The target is a DUF4286 family protein from Legionella.

Target sequence: MINQDNIIYEVNVCTHADIADEYYSWLREHTQQMLSFSGFKEVSILKEIKSDVKNLHYFTVHYYVESLHALEQYLSQHAEYMRAQALEKFSGQFTVSRRVFAVVYENRQ

Starting nanobody, numbered sequentially like the target: QVQLQESGGGLVQAGGSLRLSCAASGSLTDKDITTWYRQAPGKQREWVATMEPGGKLIYASSVEGRFTLSRDNAKNTVYLQMNSLKPEDTAVYYCNLYQKKKFYWGQGTQVTVSS

Structure prediction before any mutation:
Amino acid sequence: MINQDNIIYEVNVCTHADIADEYYSWLREHTQQMLSFSGFKEVSILKEIKSDVKNLHYFTVHYYVESLHALEQYLSQHAEYMRAQALEKFSGQFTVSRRVFAVVYENRQ
Amino acid sequence: QVQLQESGGGLVQAGGSLRLSCAASGSLTDKDITTWYRQAPGKQREWVATMEPGGKLIYASSVEGRFTLSRDNAKNTVYLQMNSLKPEDTAVYYCNLYQKKKFYWGQGTQVTVSS
Repeated sequence: MINQDNIIYEVNVCTHADIADEYYSWLREHTQQMLSFSGFKEVSILKEIKSDVKNLHYFTVHYYVESLHALEQYLSQHAEYMRAQALEKFSGQFTVSRRVFAVVYENRQ
Repeated sequence: QVQLQESGGGLVQAGGSLRLSCAASGSLTDKDITTWYRQAPGKQREWVATMEPGGKLIYASSVEGRFTLSRDNAKNTVYLQMNSLKPEDTAVYYCNLYQKKKFYWGQGTQVTVSS
């Protein structure tokens, strides 16, 4: 059974090395605004420890969202302008892909 | 094409209040998104508050309960009422508008909170 609660919204970002530090600093603030949306509870920013590709840095953002409904509200109401913020500042110097997961098991110690 | 003019900044003692205004040169609508940001010297720009479509108000945790957004449709102006000001609120405050898939920025207004 797929639970429509306990959702991970994953955003994968690849930047040029020249802007990676600036992008990360901006991302810290961007994710704080994301947490203000209904149902967005936590965020983790993950940086790939090793990369085989020169001059590229890879970040993954995981938003913990309380339900699929909450994520759908974000996508319909806010996503366009939140995504536009990155385009305004970085002018396409990054690529992005997105996935949505349901958490089907977790064990936190 | 849309110009934003902030005003209302200044010097105030801790615990005091200021009201910032952001006047738009064109009409504001319920589809528009207005946001206040601030930037202190040597720090990155920080999100403060947003008026979303339909007038929903959201605030950064650092200002929630102290700052209040409002809008005067007749004047095409958004306000940020800042109460219980702290020295940590010292920054240049910027108004931002997202309208018809474009961002517009004001020039900023300085707020200085002395202890």

All structures and effects on binding described here were computed, not measured.

The first round tested Ile33→Trp in the binder's CDR1, where isoleucine rested against the target's Tyr81. Computed binding went down sharply. No reliable bound arrangement emerged, perhaps because the bulky indole had too little room beside the tyrosine. The starting design remained the parent.

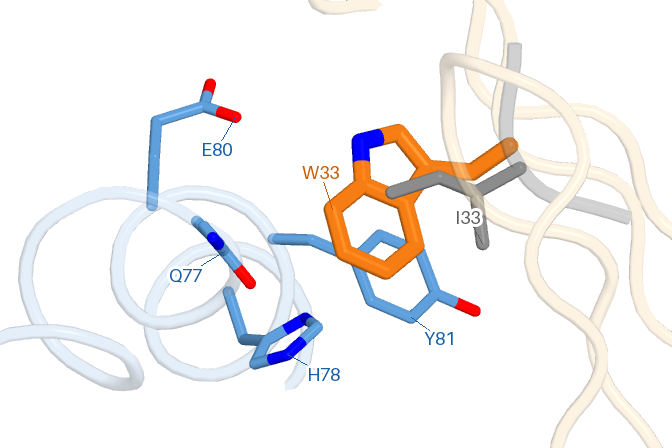
Ile33→Trp near target Gln77, His78, Glu80 and Tyr81, with the old side chain in gray, the new one in orange and target residues in blue. Dashes in these pictures mark polar contacts in a single prediction; the text goes by what most predictions agree on, which may be fewer bonds.

Round two made the CDR2 mutation Glu52→Thr. The glutamate had lain against target His78 and formed a hydrogen bond with it. The change was computed to be favorable, and this design became the parent. Threonine kept the contact without the hydrogen bond, so that bond was evidently dispensable. A shorter, neutral side chain may have cost less to desolvate and hold in place.

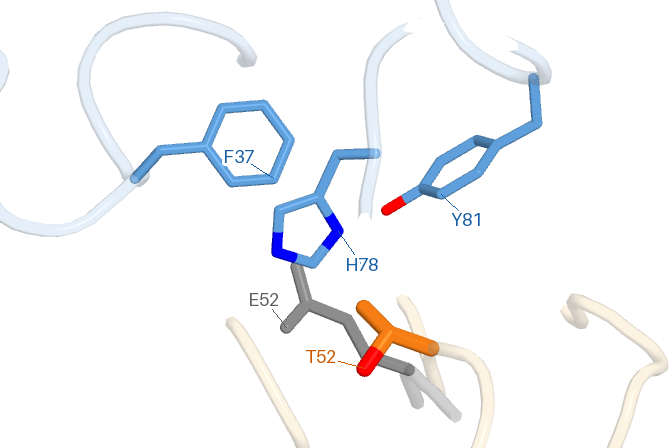
Glu52→Thr with target Phe37, His78 and Tyr81.

Round three combined Ile33→Val, Ile58→Met in CDR2 and Lys101→Leu in CDR3. In the parent, Ile33 met target Tyr81, Ile58 met target Phe37, and Lys101 only grazed target Glu80. Computed binding went down, and the set was discarded. Val33 and Leu101 kept their predecessors' contacts, while Met58 reached target Gln33 and Ser36 as well. Elsewhere, the binder's framework residues Gln44 and Trp47 lost hold of target Ser25 and Ser36, respectively. No single mutation could be blamed.

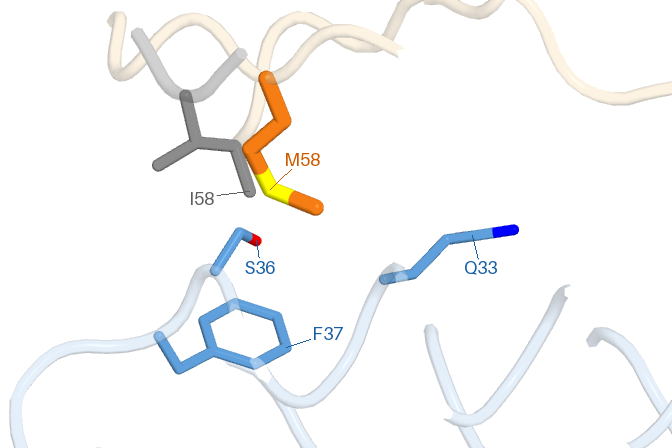
Ile58→Met with target Gln33, Ser36 and Phe37.

In round four, Ile33→Gln put an amide in place of the hydrocarbon touching target Tyr81. This was computed to be strongly unfavorable and was not kept. The binder found no dependable placement, suggesting that a longer, polar side chain was a poor partner for the aromatic ring.

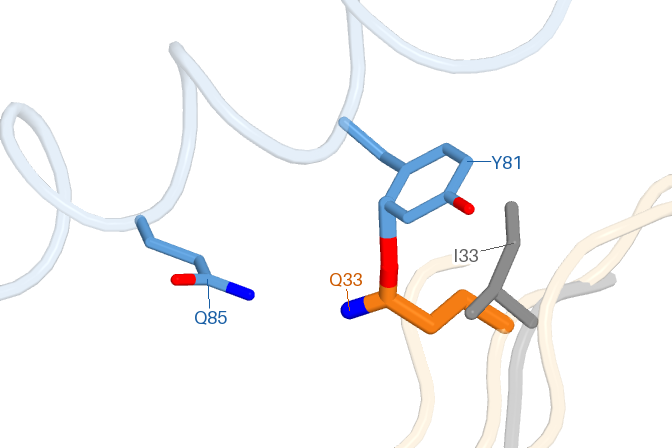
Ile33→Gln with target Tyr81 and Gln85.

Round five shortened the same neighbor of target Tyr81 with Ile33→Ser. Computed binding went down, leaving the parent unchanged. Serine still touched the tyrosine, and binder Thr35 gained a hydrogen bond to it, but the framework contacts with target Ser25 and Ser36 disappeared. Serine probably fitted the space while offering too little nonpolar surface.

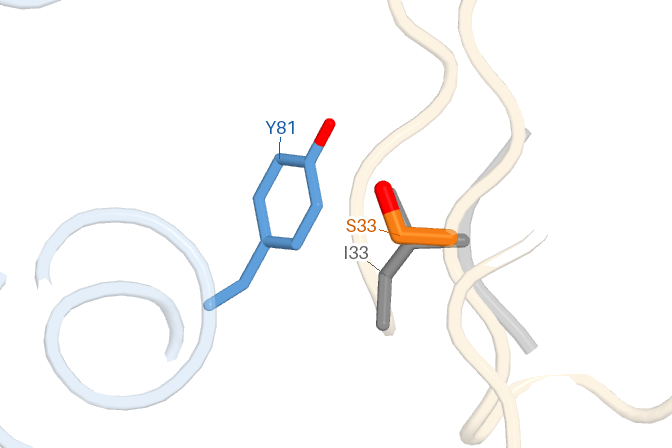
Ile33→Ser with target Tyr81.

Round six tried Ile33→Val alone, trimming one carbon from the side chain against target Tyr81. Computed binding went up, and Val33 joined Thr52 in the parent. Valine preserved the tyrosine contact, and binder Trp47 now also lay against target Glu29. The smaller branched group may have let the binder settle more closely. In hindsight, the loss in round three probably involved Met58, Leu101 or the combination.

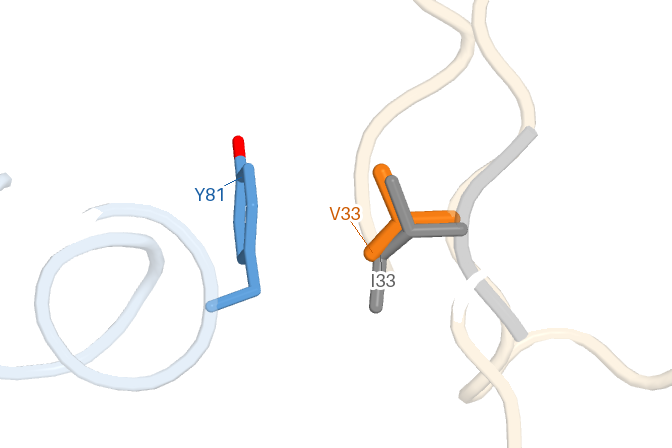
Ile33→Val with target Tyr81.

Round seven brought together Thr52→Ile and Pro53→Ala in CDR2 with Phe103→Leu in CDR3. On the target, Thr52 had touched His78, Pro53 had touched Tyr81, and Phe103 had covered the helical patch of Ala84, Gln85 and Glu88. The trio was computed to be highly unfavorable and was dropped. Ile52 spread over target Gln77, His78 and Tyr81, and Leu103 retained the patch, but Ala53 made no lasting contact. Removing the proline and phenylalanine rings may have weakened the fit, although their effects could not be separated.

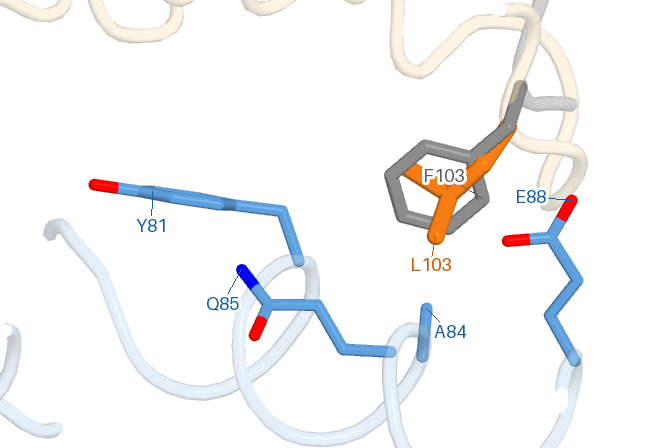
Phe103→Leu with target Tyr81, Ala84, Gln85 and Glu88.

In round eight, Pro53→Gly removed the ring that leaned on target Tyr81. Computed binding went down, so proline stayed. Glycine had no persistent partner, and the framework again let go of target Ser25 and Ser36. The lost surface and a more flexible CDR2 were both plausible causes.

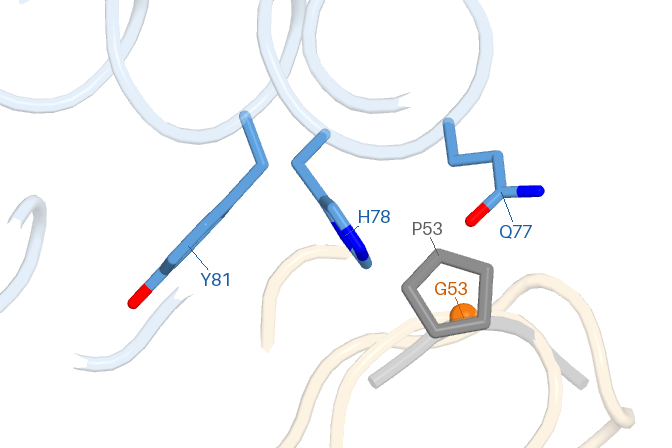
Pro53→Gly with target Gln77, His78 and Tyr81.

Round nine combined Ile58→Met with the CDR3 mutations Tyr98→Asn and Phe103→Tyr. Ile58 had contacted target Ser36 and Phe37. Tyr98 had lain across target Glu80, Tyr81 and Ala84, hydrogen-bonding to Glu80, while Phe103 covered its neighboring patch. Computed binding went down steeply, and the parent was retained. The complex could not be modelled with confidence. Replacing the broad Tyr98 ring with a small amide was a reasonable suspect, but that mutation was not isolated.

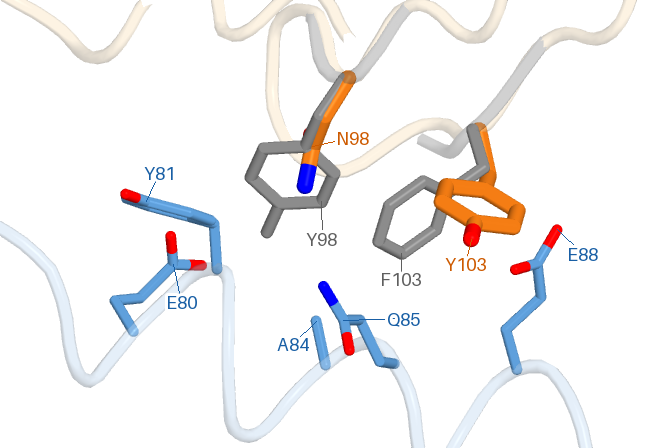
Phe103→Tyr and Tyr98→Asn, overlaid on the parent's pose, with target Glu80, Tyr81, Ala84, Gln85 and Glu88.

Round ten applied Phe103→Ile to the ring spanning target Ala84, Gln85 and Glu88. The mutation was computed to be unfavorable and was set aside. Isoleucine no longer reached Gln85, although binder Tyr37 formed a hydrogen bond to that residue, and binder Trp47 lost target Glu29. A flat ring apparently covered this helix surface better than a branched aliphatic group.

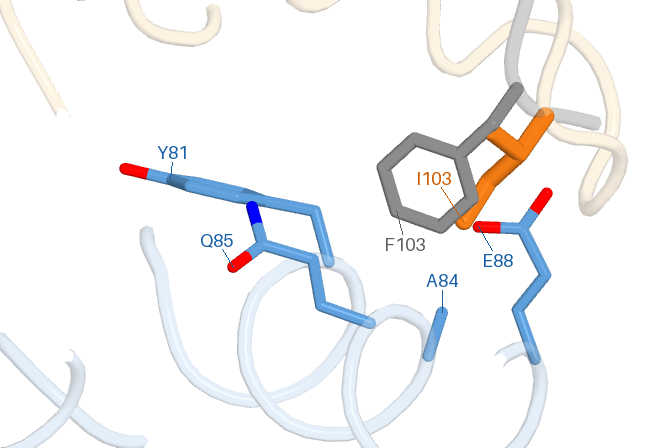
Phe103→Ile with target Tyr81, Ala84, Gln85 and Glu88.

In round eleven, Phe103→Tyr added a hydroxyl to the ring on that same patch. Computed binding went down, and phenylalanine was kept. Tyrosine maintained the contacts and hydrogen-bonded to the backbone of target Tyr81, but binder Tyr98 lost its hydrogen bond to target Glu80. Accommodating the hydroxyl may have disturbed CDR3 more than the new bond repaid.

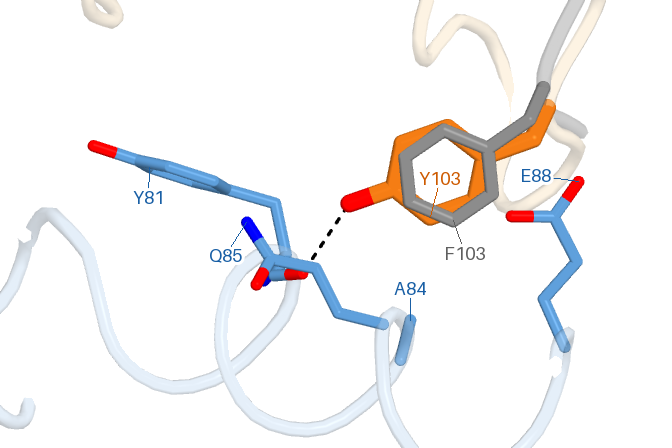
Phe103→Tyr with target Tyr81, Ala84, Gln85 and Glu88.

Round twelve returned to the CDR1 contact with target Tyr81 through Val33→Leu. This was computed to be very unfavorable, and valine remained. No trustworthy complex was obtained. Since isoleucine had been tolerated and leucine is its isomer, shape seemed to matter: leucine branches farther from the backbone, where there may have been little room.

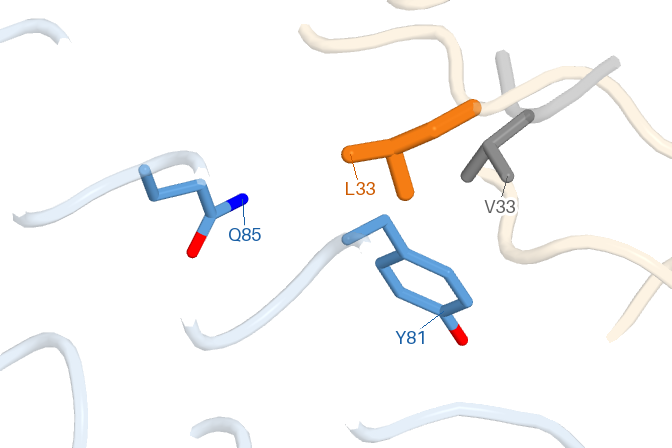
Val33→Leu with target Tyr81 and Gln85.

Round thirteen introduced a charge with Pro53→Asp, replacing the ring beside target Tyr81. Computed binding went down, so the parent stood. Aspartate formed a hydrogen bond to target His78 but gave up the tyrosine contact. The framework lost target Ser25 and Ser36, and binder Glu46 came close to the like-charged target Glu29. The polar gains apparently did not offset these costs.

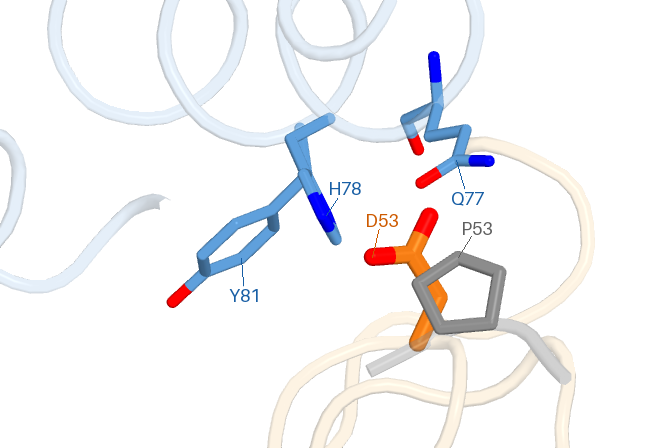
Pro53→Asp with target Gln77, His78 and Tyr81.

Round fourteen tested Thr52→Ile by itself, at the contact with target His78. Computed binding was essentially unchanged, and threonine was retained. The binder shifted, with Ile52 settling against target Phe37 and binder Gln44 moving from target Ser25 to Glu22. Gains and losses seemed to balance, which suggested that Ile52 alone did not explain the large drop in round seven.

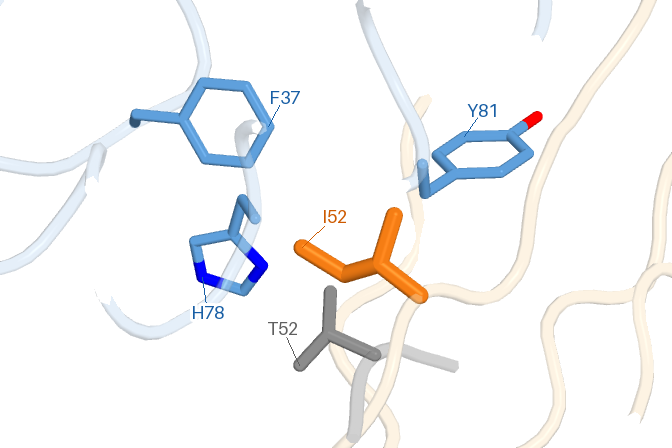
Thr52→Ile with target Phe37, His78 and Tyr81.

Round fifteen remodeled CDR2 with Thr50→Ile, Thr52→Gln and Pro53→Ser. Thr50 had no consistent partner in the parent, while Thr52 touched target His78 and Pro53 touched target Tyr81. Together they were computed to be favorable, and all three passed into the new parent. Ile50 rested on target Gln33, Gln52 hydrogen-bonded to target Ser36, and Ser53 only brushed target His78. Binder Trp47 gained a hydrogen bond to the backbone of target Glu29, and binder Gln44 exchanged target Ser25 for Glu22. A better grip around target Gln33 and Ser36 may have outweighed the loss of proline, but the credit belonged to the set.

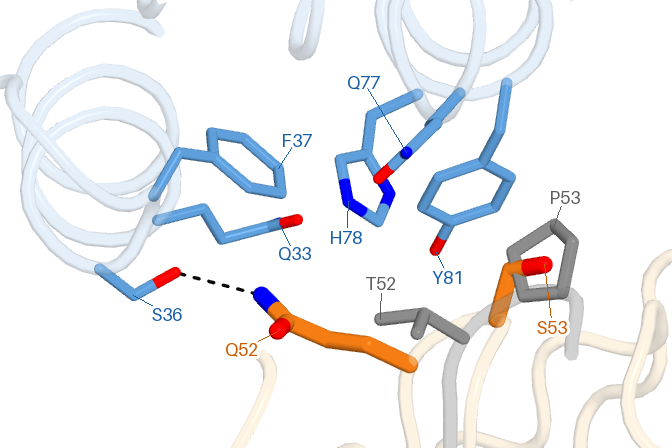
Thr52→Gln and Pro53→Ser with target Gln33, Ser36, Phe37, Gln77, His78 and Tyr81.

In round sixteen, Val33→Met lengthened the side chain facing target Tyr81. Computed binding went down by a wide margin, and the mutation was rejected. The binder moved to a different position, with Met33 against target Ser36 and Phe37, and the hydrogen bonds made by binder Trp47 and Gln52 were lost. Methionine was probably too long for the space beside the tyrosine.

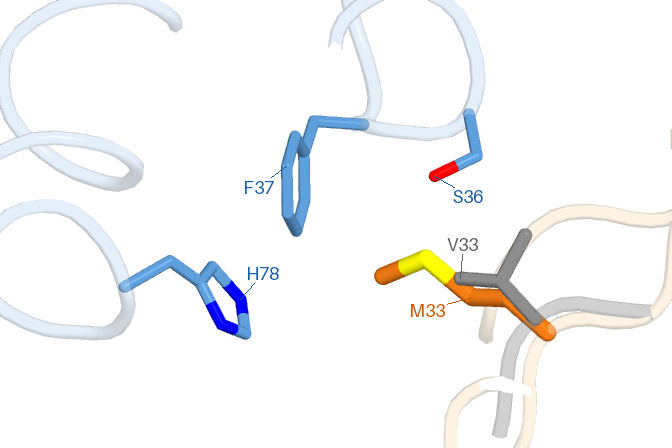
Val33→Met, with the parent overlaid on the new pose, near target Ser36, Phe37 and His78.

The best design was therefore that of round fifteen, carrying Ile33→Val, Thr50→Ile, Glu52→Gln and Pro53→Ser relative to the start. Its computed binding was far above that of the starting nanobody, and its interface was predicted with confidence.

Final sequence: QVQLQESGGGLVQAGGSLRLSCAASGSLTDKDVTTWYRQAPGKQREWVAIMQSGGKLIYASSVEGRFTLSRDNAKNTVYLQMNSLKPEDTAVYYCNLYQKKKFYWGQGTQVTVSS

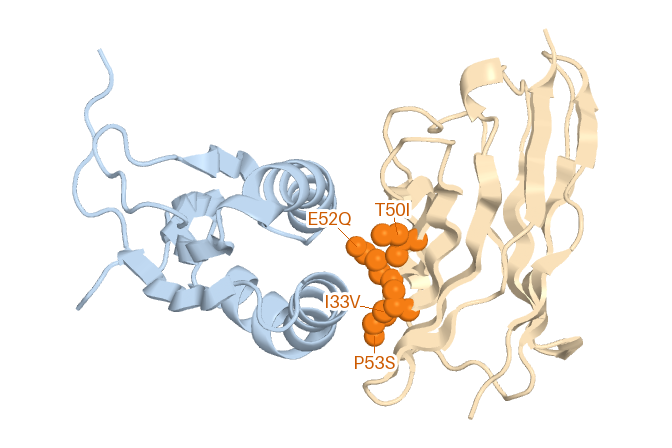
The final complex, with the target in pale blue, the binder in pale orange and side chains differing from the start as orange spheres.

The predictions favored a binder that gripped two helical stretches of the target. On the stretch from Glu80 to Glu88, target Tyr81 was central, contacted by binder Val33, Tyr98 and Phe103 and hydrogen-bonded to Thr35. Position 33 called for a small hydrophobic side chain branched near the backbone, with valine ahead of isoleucine. Position 103 did best with an unsubstituted phenyl ring over target Ala84, Gln85 and Glu88. Binder Lys101 formed a salt bridge with target Glu80, and Trp105 hydrogen-bonded to target Glu88, although neither was tested alone.

On the stretch from target Glu29 to Ser36, the favored design placed nonpolar surface from binder Trp47, Ile50 and Ile58 against Gln33, with hydrogen bonds from Gln52 and Lys56 to Ser36 and from Trp47 to the Glu29 backbone. Position 52 accepted varied uncharged side chains. Binder Glu46 remained near target Glu29, a possible repulsion that no mutation addressed.

The predictions argued against polar residues or anything longer or bulkier than valine at binder position 33, with isoleucine merely tolerated and its isomer leucine strongly disfavored. They also disfavored isoleucine or tyrosine at 103 and glycine or aspartate at 53, where proline was replaced successfully only alongside other CDR2 changes. An added hydrogen bond was no guarantee of better computed binding when it came at the expense of the surrounding fit.